# Side-chain edits in a minibinder against a periplasmic protein from Enterobacteriaceae

The target is a periplasmic protein from Enterobacteriaceae.

Target sequence: MKKLMIAITLATVAAAPAHAINAKYREQLERSGCNEMNAGQGCDIHKTKAQNAAEAKKSQNFSKFAGTYSVFLRNGQRIGNKIIVVKPHEVRYNGHLAERPRVVNGVLLFSVQEAQFSITSTHGNELGTWFNDANDTGGTIGR

Starting minibinder sequence: MEKLENFDLLAVVFAKNKKGKRVQVPFVIKDGDQEEFEEALEKREKIVKELEEKGYRILSKFIYIPHKNKLYLLVGDRLREV

The predicted pose of the binder on its target:
């Protein structure tokens, strides 16, 4: 039986500031090497700086996802033929560099403006999803 | 819908806070069974609750399940063939 791979970065995102919470949170950021921008999004405030640095390097290797991908609406309509290109250290959408590409627990994540993209690496079943909250559109990603 | 055995699953909880910060919280099952599927539903709801407690609004929490050459979308607690 294959394991449930819930490998979710549930690291605490800072709540609205209160004085005591800010001081403790700042200490956790310093010890972990995280900052306010990446805490809970690729950097775990409960890990050491060395652990987070190692995970950050690992998260920037996209080799398992290399190739081209097309984008589809939920109804199966193709709207982007071979529009995503993944190389070992680079993701492009329609010829332009994608924003903040990273691998989190076996899922390649990246953004293009308001659209968010997620691609798994499963043998023979590369499956991805995308969602654009600017117009409430979304769908799937496939080869 | 067919009985779910040995399925793959991708779930991504997508949320945004009042400052416009977007987060994605993904999880995957490989070769899952019914028990793992039920655990995934519980995990997704835990992620949603934690994000809402941190001031995030949930934009999407869809689950996609490729199974036997078909693709299923989980909406709420019901599976629909896509």
């Amino acid at each position: 039986m294959k394991k449930l791979m819930i490998a979710i970065t549930l690291a605490t995102v800072a709540a609205a500031p209160a004085h005591a919470i800010n001081a403790k949170y700042r200490e956790q950021l310093e010890r972990s090497g995280c900052n306010e921008m990446n805490a809970g999004q690729g950097c775990d405030i409960h890990k050491t700086k060395a652990q987070n640095a190692a995970e950050a390097k690992k998260s920037q290797n996209f080799s398992k996802f290399a190739g081209t991908y097309s984008v589809f609406l939920r109804n199966g309509q193709r709207i982007g033929n071979k529009i995503i290109v993944v190389k070992p250290h680079e993701v492009r959408y329609n010829g332009h560099l994608a924003e903040r590409p990273r691998v989190v627990n076996g899922v390649l994540l990246f953004s293009v403006q308001e659209a968010q993209f997620s691609i798994t690496s499963t043998h023979g079943n590369e499956l991805g999803t995308w969602f654009n909250d600017a117009n409430d559109t979304g769908g799937t990603i496939g080869r | 819908m067919e009985k779910l055995e040995n399925f793959d699953l991708l779930a991504v909880v997508f949320a945004k806070n009042k400052k416009g910060k977007r987060v994605q919280v993904p999880f995957v099952i490989k070769d899952g069974d019914q028990e793992e599927f039920e655990e995934a539903l519980e995990k997704r709801e835990k992620i949603v609750k934690e994000l809402e407690e941190k001031g995030y609004r949930i934009l999407s929490k869809f689950i996609y399940i490729p199974h036997k050459n078909k693709l299923y979308l989980l909406v709420g607690d019901r599976l629909r063939e896509v």

All structures and outcomes here are computational predictions, and none has been tested experimentally.

## Round 1

The edit p.Gln24Glu is predicted to be deleterious relative to the starting design, which remains the incumbent. Gln24, on the binder's second strand, rests against target Leu109 and Gln116 and hydrogen bonds to Gln116 and Ser118. Glutamate abandons these partners for salt bridges to target Arg100 and Arg102 and a backbone hydrogen bond with Gln41. Binder Arg22 gains a salt bridge to target Glu114, while binder Val23 loses target Gln41. The new charge pairs apparently do not compensate for the lost fit against the target's strands.

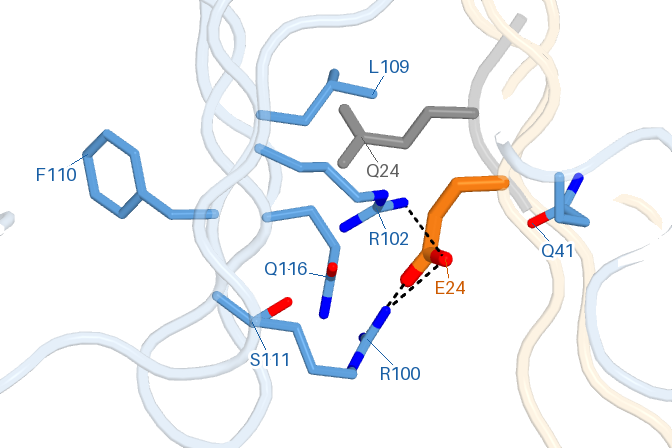
The p.Gln24Glu site, with the old side chain in gray, the new one in orange and target residues, including Arg100, Arg102, Leu109 and Gln116, in blue. Each close-up shows one of several predicted models, with close polar atoms joined by dashes; the text counts only contacts that most of the models share.

## Round 2

Together, p.Asp8Glu/p.Gln24His are expected to hurt, and both are dropped. In the incumbent, Asp8 on the first strand grazes target Thr122, and Gln24 lies against target Leu109 and Gln116. The edited binder cannot be placed reliably on the target, so its contacts offer no explanation, and neither edit can be blamed individually.

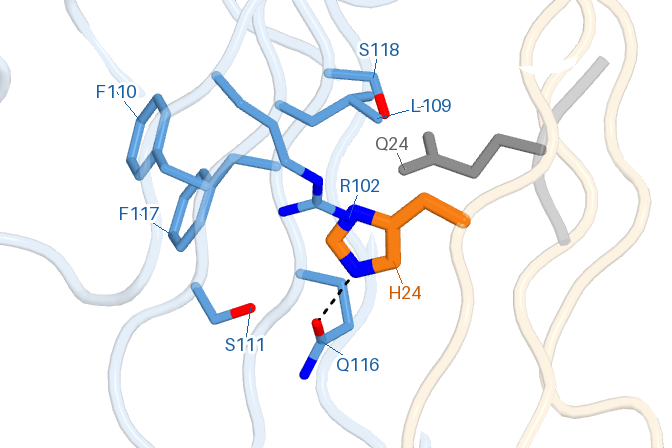
The p.Gln24His site with target Leu109, Gln116 and Ser118.

## Round 3

The prediction for p.Phe62Leu is neutral. Phe62, in a binder loop, has no persistent partner on the target, and the smaller leucine only brushes target Arg74. Little changes at the interface, and the incumbent keeps phenylalanine.

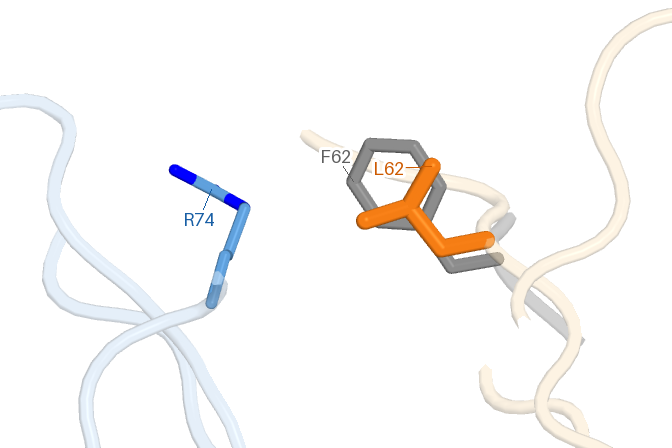
The p.Phe62Leu site with target Arg74.

## Round 4

The edit p.Gln24Met is predicted to be neutral and is not retained. Methionine preserves the contacts of binder Gln24 with target Leu109 and Gln116 but gives up its hydrogen bonds. Glutamate lost both kinds of interaction and fared worse, which suggests that occupying this patch with an uncharged side chain matters more than the hydrogen bonds do.

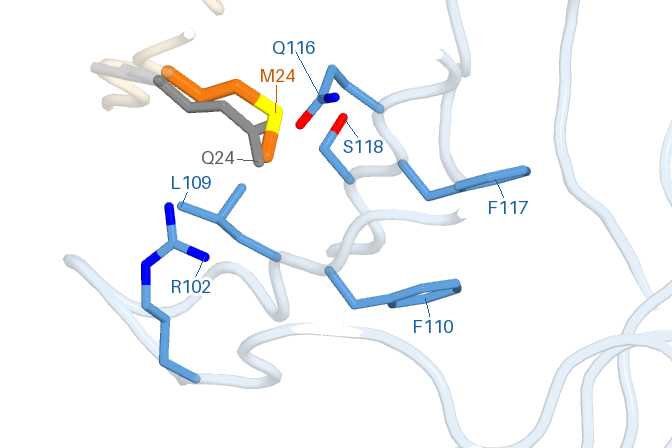
The p.Gln24Met site with target Leu109, Gln116 and Ser118.

## Round 5

No net change is expected from p.Val12Leu, so valine stays. On the binder's first strand, the longer leucine turns a marginal contact with target Ser118 into a fuller one. However, the binder shifts, and its Leu59 loses target Phe131. The gain and the loss may cancel.

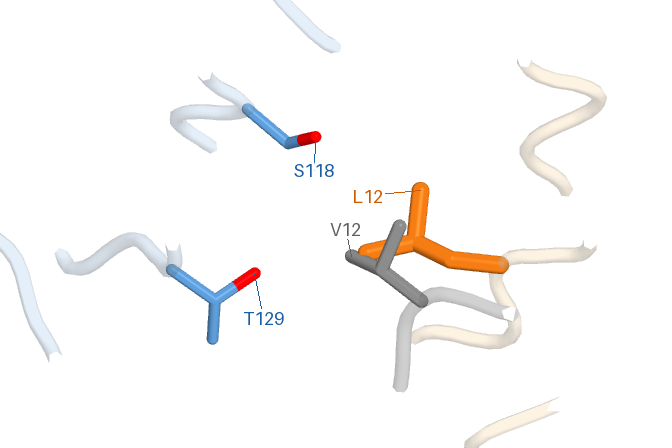
The p.Val12Leu site with target Ser118 and Thr129.

## Round 6

The edit p.Phe27His is expected neither to help nor to hurt, and the incumbent stands. Neither ring at this second-strand position engages the target consistently. Binder Gln24 loses its hydrogen bond to target Gln116 without evident cost, in keeping with the tolerance for methionine there.

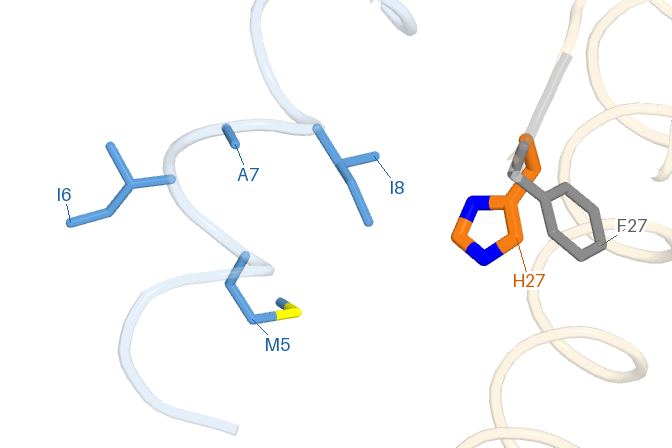
The p.Phe27His site with target Met5, Ile6, Ala7 and Ile8.

## Round 7

The pair p.Phe27Val/p.Lys54Arg is predicted to be neutral, and neither edit is carried forward. Binder position 27 still has no lasting contact. In the binder's helix, Arg54 reaches target Tyr25, whereas lysine had no regular partner. Binder Gln24 and Lys30 also gain hydrogen bonds to the backbone of target Phe110 and Ser121, respectively, but these additions bring no overall advantage.

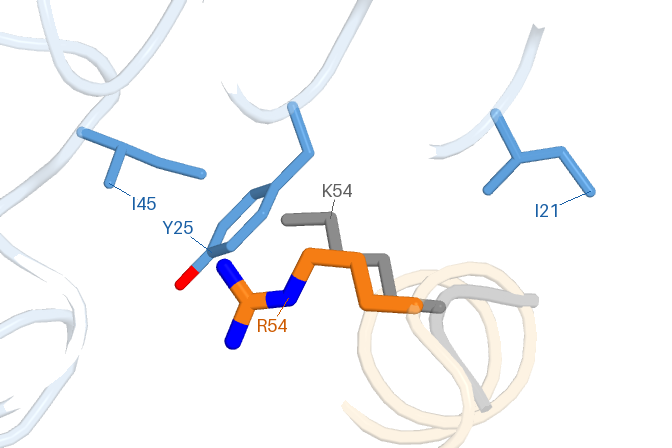
The p.Lys54Arg site with target Ile21, Tyr25 and Ile45, with the old binder superimposed on the new pose.

## Round 8

The edit p.Leu73Tyr is expected to help, and this variant becomes the incumbent. Leu73, on the binder's fifth strand, makes no sustained contact, and tyrosine only just reaches Arg74 in a target loop. Elsewhere, binder Phe14 gains target Trp130 and binder Tyr64 gains target Leu127, while binder Gln24 loses its hydrogen bond to target Gln116. The tyrosine's own contact seems too light to explain the result; the larger ring may instead alter how the binder's sheet sits on the target.

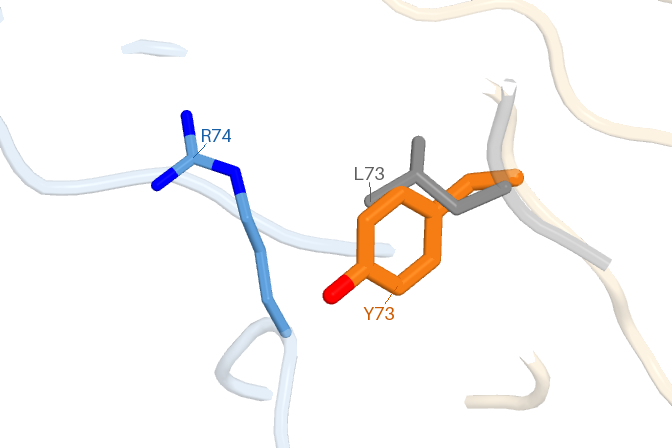
The p.Leu73Tyr site with target Arg74.

## Round 9

On the Tyr73 background, p.Phe14Arg is predicted to be strongly beneficial and is adopted. Phe14, on the binder's first strand, lies against target Gln116, Thr129, Trp130 and Phe131. Arginine keeps the contacts with Gln116, Trp130 and Phe131 and adds hydrogen bonds to Ser118 and to both the side chain and backbone of Thr129.

This patch mixes aromatic and polar groups, which probably explains the gain: arginine offers a long aliphatic stem for packing and a guanidinium tip that donates hydrogen bonds, as phenylalanine cannot. Binder Tyr73 also settles against target Arg74, and binder Pro26 meets target Val104. The improvement comes despite binder Leu10 and Leu71 losing target Gly128 and Thr140, respectively, and binder Gln24 losing its hydrogen bond to target Ser118.

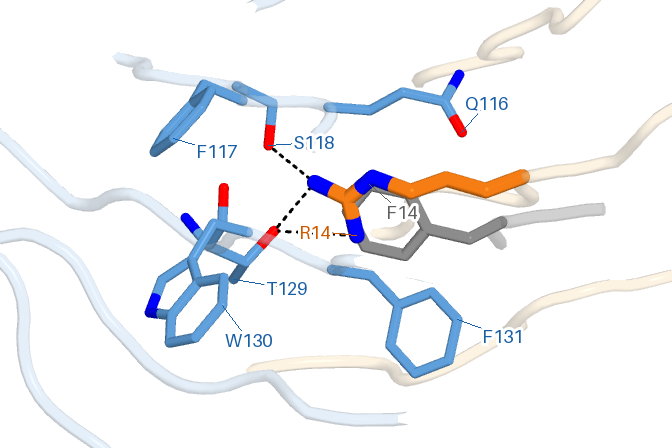
The p.Phe14Arg site with target Gln116, Ser118, Thr129, Trp130 and Phe131.

## Round 10

The combination p.Tyr64Leu/p.Pro66Ile is predicted to be beneficial, and both edits join Arg14 and Tyr73 in the incumbent. Both lie on the binder's fourth strand. Leu64 keeps the tyrosine's contacts with target Thr129 and Thr140 and trades Leu127 for Gly128. Ile66 retains the proline's contact with target Leu127 and extends to Asn125.

Binder Leu10, Val12 and Arg14 gain packing against target Gly128, Ser118 and Thr129, respectively, while binder Pro26 loses target Val104 and binder Leu71 loses target Leu127. Leucine may fit more closely over the glycine, and isoleucine generally suits a strand better than proline does. The contributions of the two edits cannot be separated.

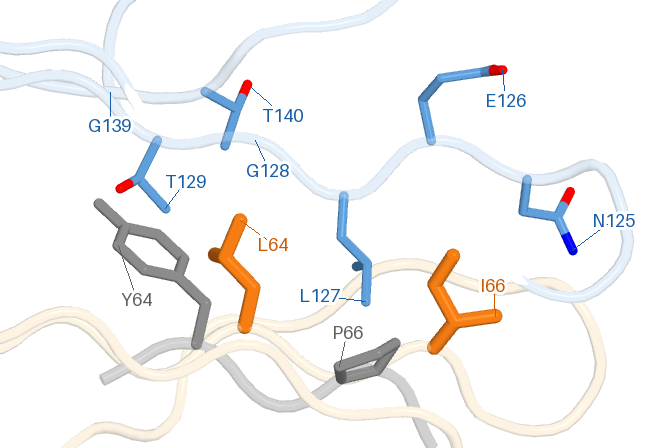
The p.Tyr64Leu/p.Pro66Ile sites with target Asn125, Leu127, Gly128, Thr129 and Thr140.

## Round 11

A neutral outcome is predicted for p.Glu35Leu, leaving the incumbent unchanged. The position is in the binder's helix, where neither the acidic nor the hydrophobic side chain finds a stable partner on the target.

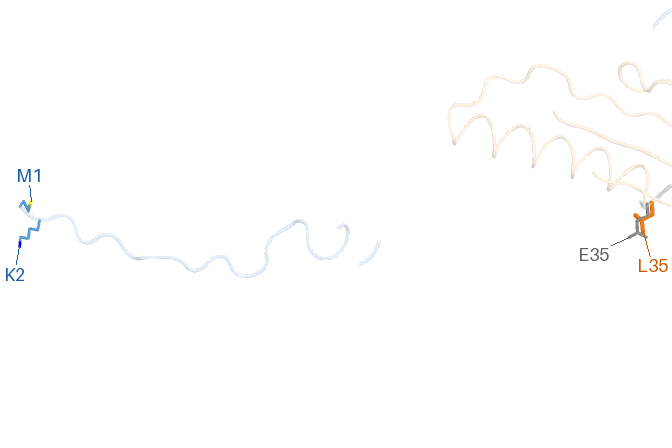
The p.Glu35Leu site with target Met1 and Lys2.

## Round 12

The edit p.Glu39Asp is expected to make no difference and is set aside. It shortens a side chain on the binder's helix while keeping its charge, and neither form holds a contact with the target. Binder Val82 picks up target Thr140, with no evident benefit.

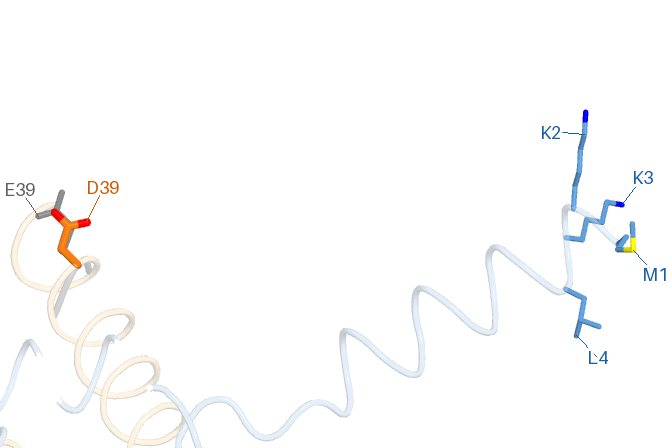
The p.Glu39Asp site with target Met1, Lys2, Lys3 and Leu4.

## Round 13

Charge reversal by p.Glu35Arg is predicted to be neutral, so glutamate remains. Arginine, like glutamate and leucine, forms no lasting contact from this helical position. The similar results for acidic, hydrophobic and basic residues suggest that the site contributes little to the interface.

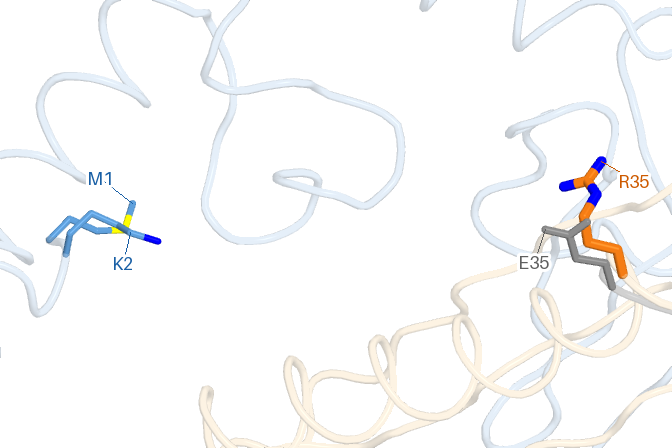
The p.Glu35Arg site with target Met1 and Lys2.

## Round 14

The edit p.Arg14Ser is expected to hurt, and the incumbent keeps arginine. Serine loses the packing against target Gln116, Thr129, Trp130 and Phe131, along with the hydrogen bonds to Ser118 and Thr129. Binder Pro26 regains target Val104 and binder Tyr73 bonds to the backbone of target Gly139, but these do not make up the deficit. Read alongside the phenylalanine result, this suggests that position 14 needs both reach and hydrogen-bonding capacity.

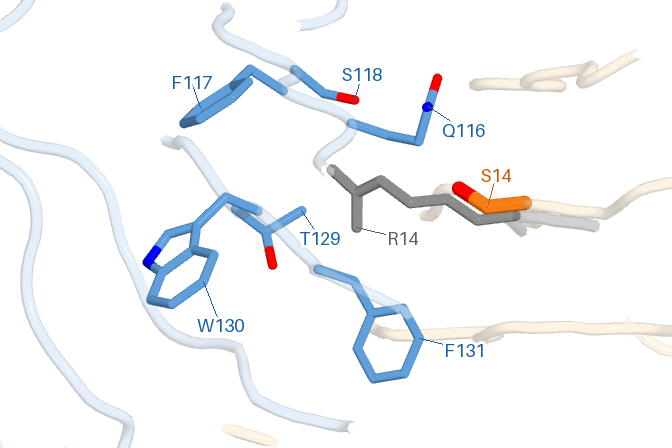
The p.Arg14Ser site with target Gln116, Ser118, Thr129, Trp130 and Phe131.

## Round 15

For p.Glu39Leu, the predicted effect is neutral, and the incumbent is retained. Removing the charge from this position on the binder's helix creates no consistent contact with the target, just as shortening the side chain created none.

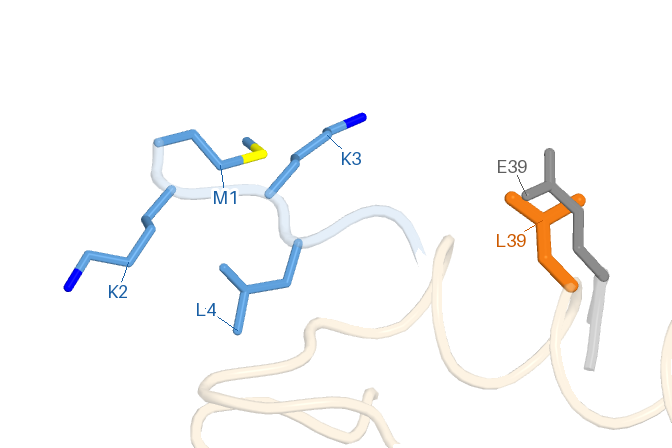
The p.Glu39Leu site with target Met1, Lys2, Lys3 and Leu4.

## Round 16

On its own, p.Lys54Arg is predicted to be neutral and is not kept. Neither basic side chain on the binder's helix engages the target persistently. The contact with target Tyr25 seen in round 7 does not recur on this background, so it is probably not a dependable feature.

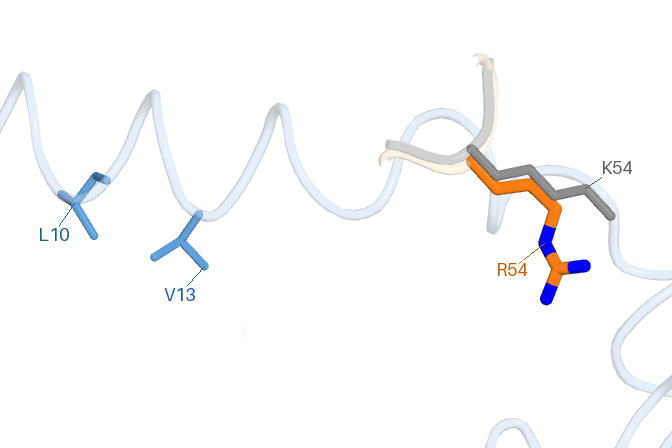
The p.Lys54Arg site with target Leu10 and Val13.

## The final design and what the target favors

The best design is the incumbent from round 10, carrying p.Phe14Arg/p.Tyr64Leu/p.Pro66Ile/p.Leu73Tyr. Its interface is modelled with confidence and is predicted to be far better than that of the starting design.

Final sequence: MEKLENFDLLAVVRAKNKKGKRVQVPFVIKDGDQEEFEEALEKREKIVKELEEKGYRILSKFILIIHKNKLYYLVGDRLREV

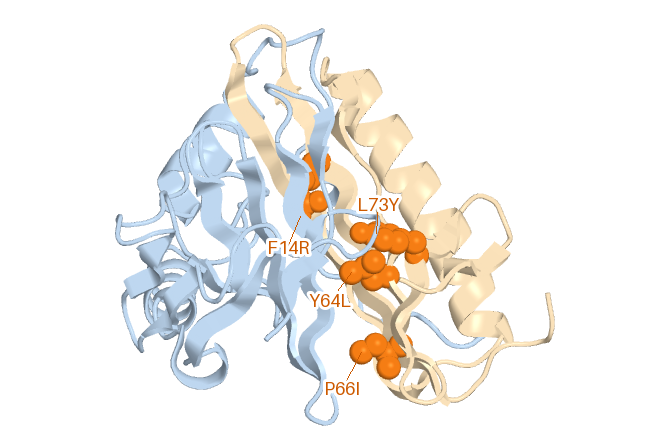
The final complex, with the target in pale blue, the binder in pale orange and side chains that differ from the start as orange spheres.

The predictions favor a binder that lays its sheet against the target's strands. The clearest preference is for arginine at binder position 14, long enough to lie against target Trp130 and Phe131 while hydrogen bonding to Ser118 and Thr129. At position 24, uncharged glutamine or methionine suits target Leu109 and Gln116. Leucine and isoleucine at positions 64 and 66 are favored as a pair along target Asn125 to Thr129, as is tyrosine at position 73 beside target Arg74 and Thr140.

Around these, binder Leu10 and Pro26 cover target Val107, binder Leu59 and Phe62 meet target Phe131, and binder Lys16 and Arg22 form salt bridges with target Asp133. Of these supporting positions, only 62 is varied, with neutral effect on the starting background.

The predictions argue against serine at binder position 14, glutamate at 24, and the combination of Glu8 with His24. They show no gain from the edits tried at position 27 or at helix positions 35, 39 and 54, and they favor the fit between the strands over extra contacts for their own sake.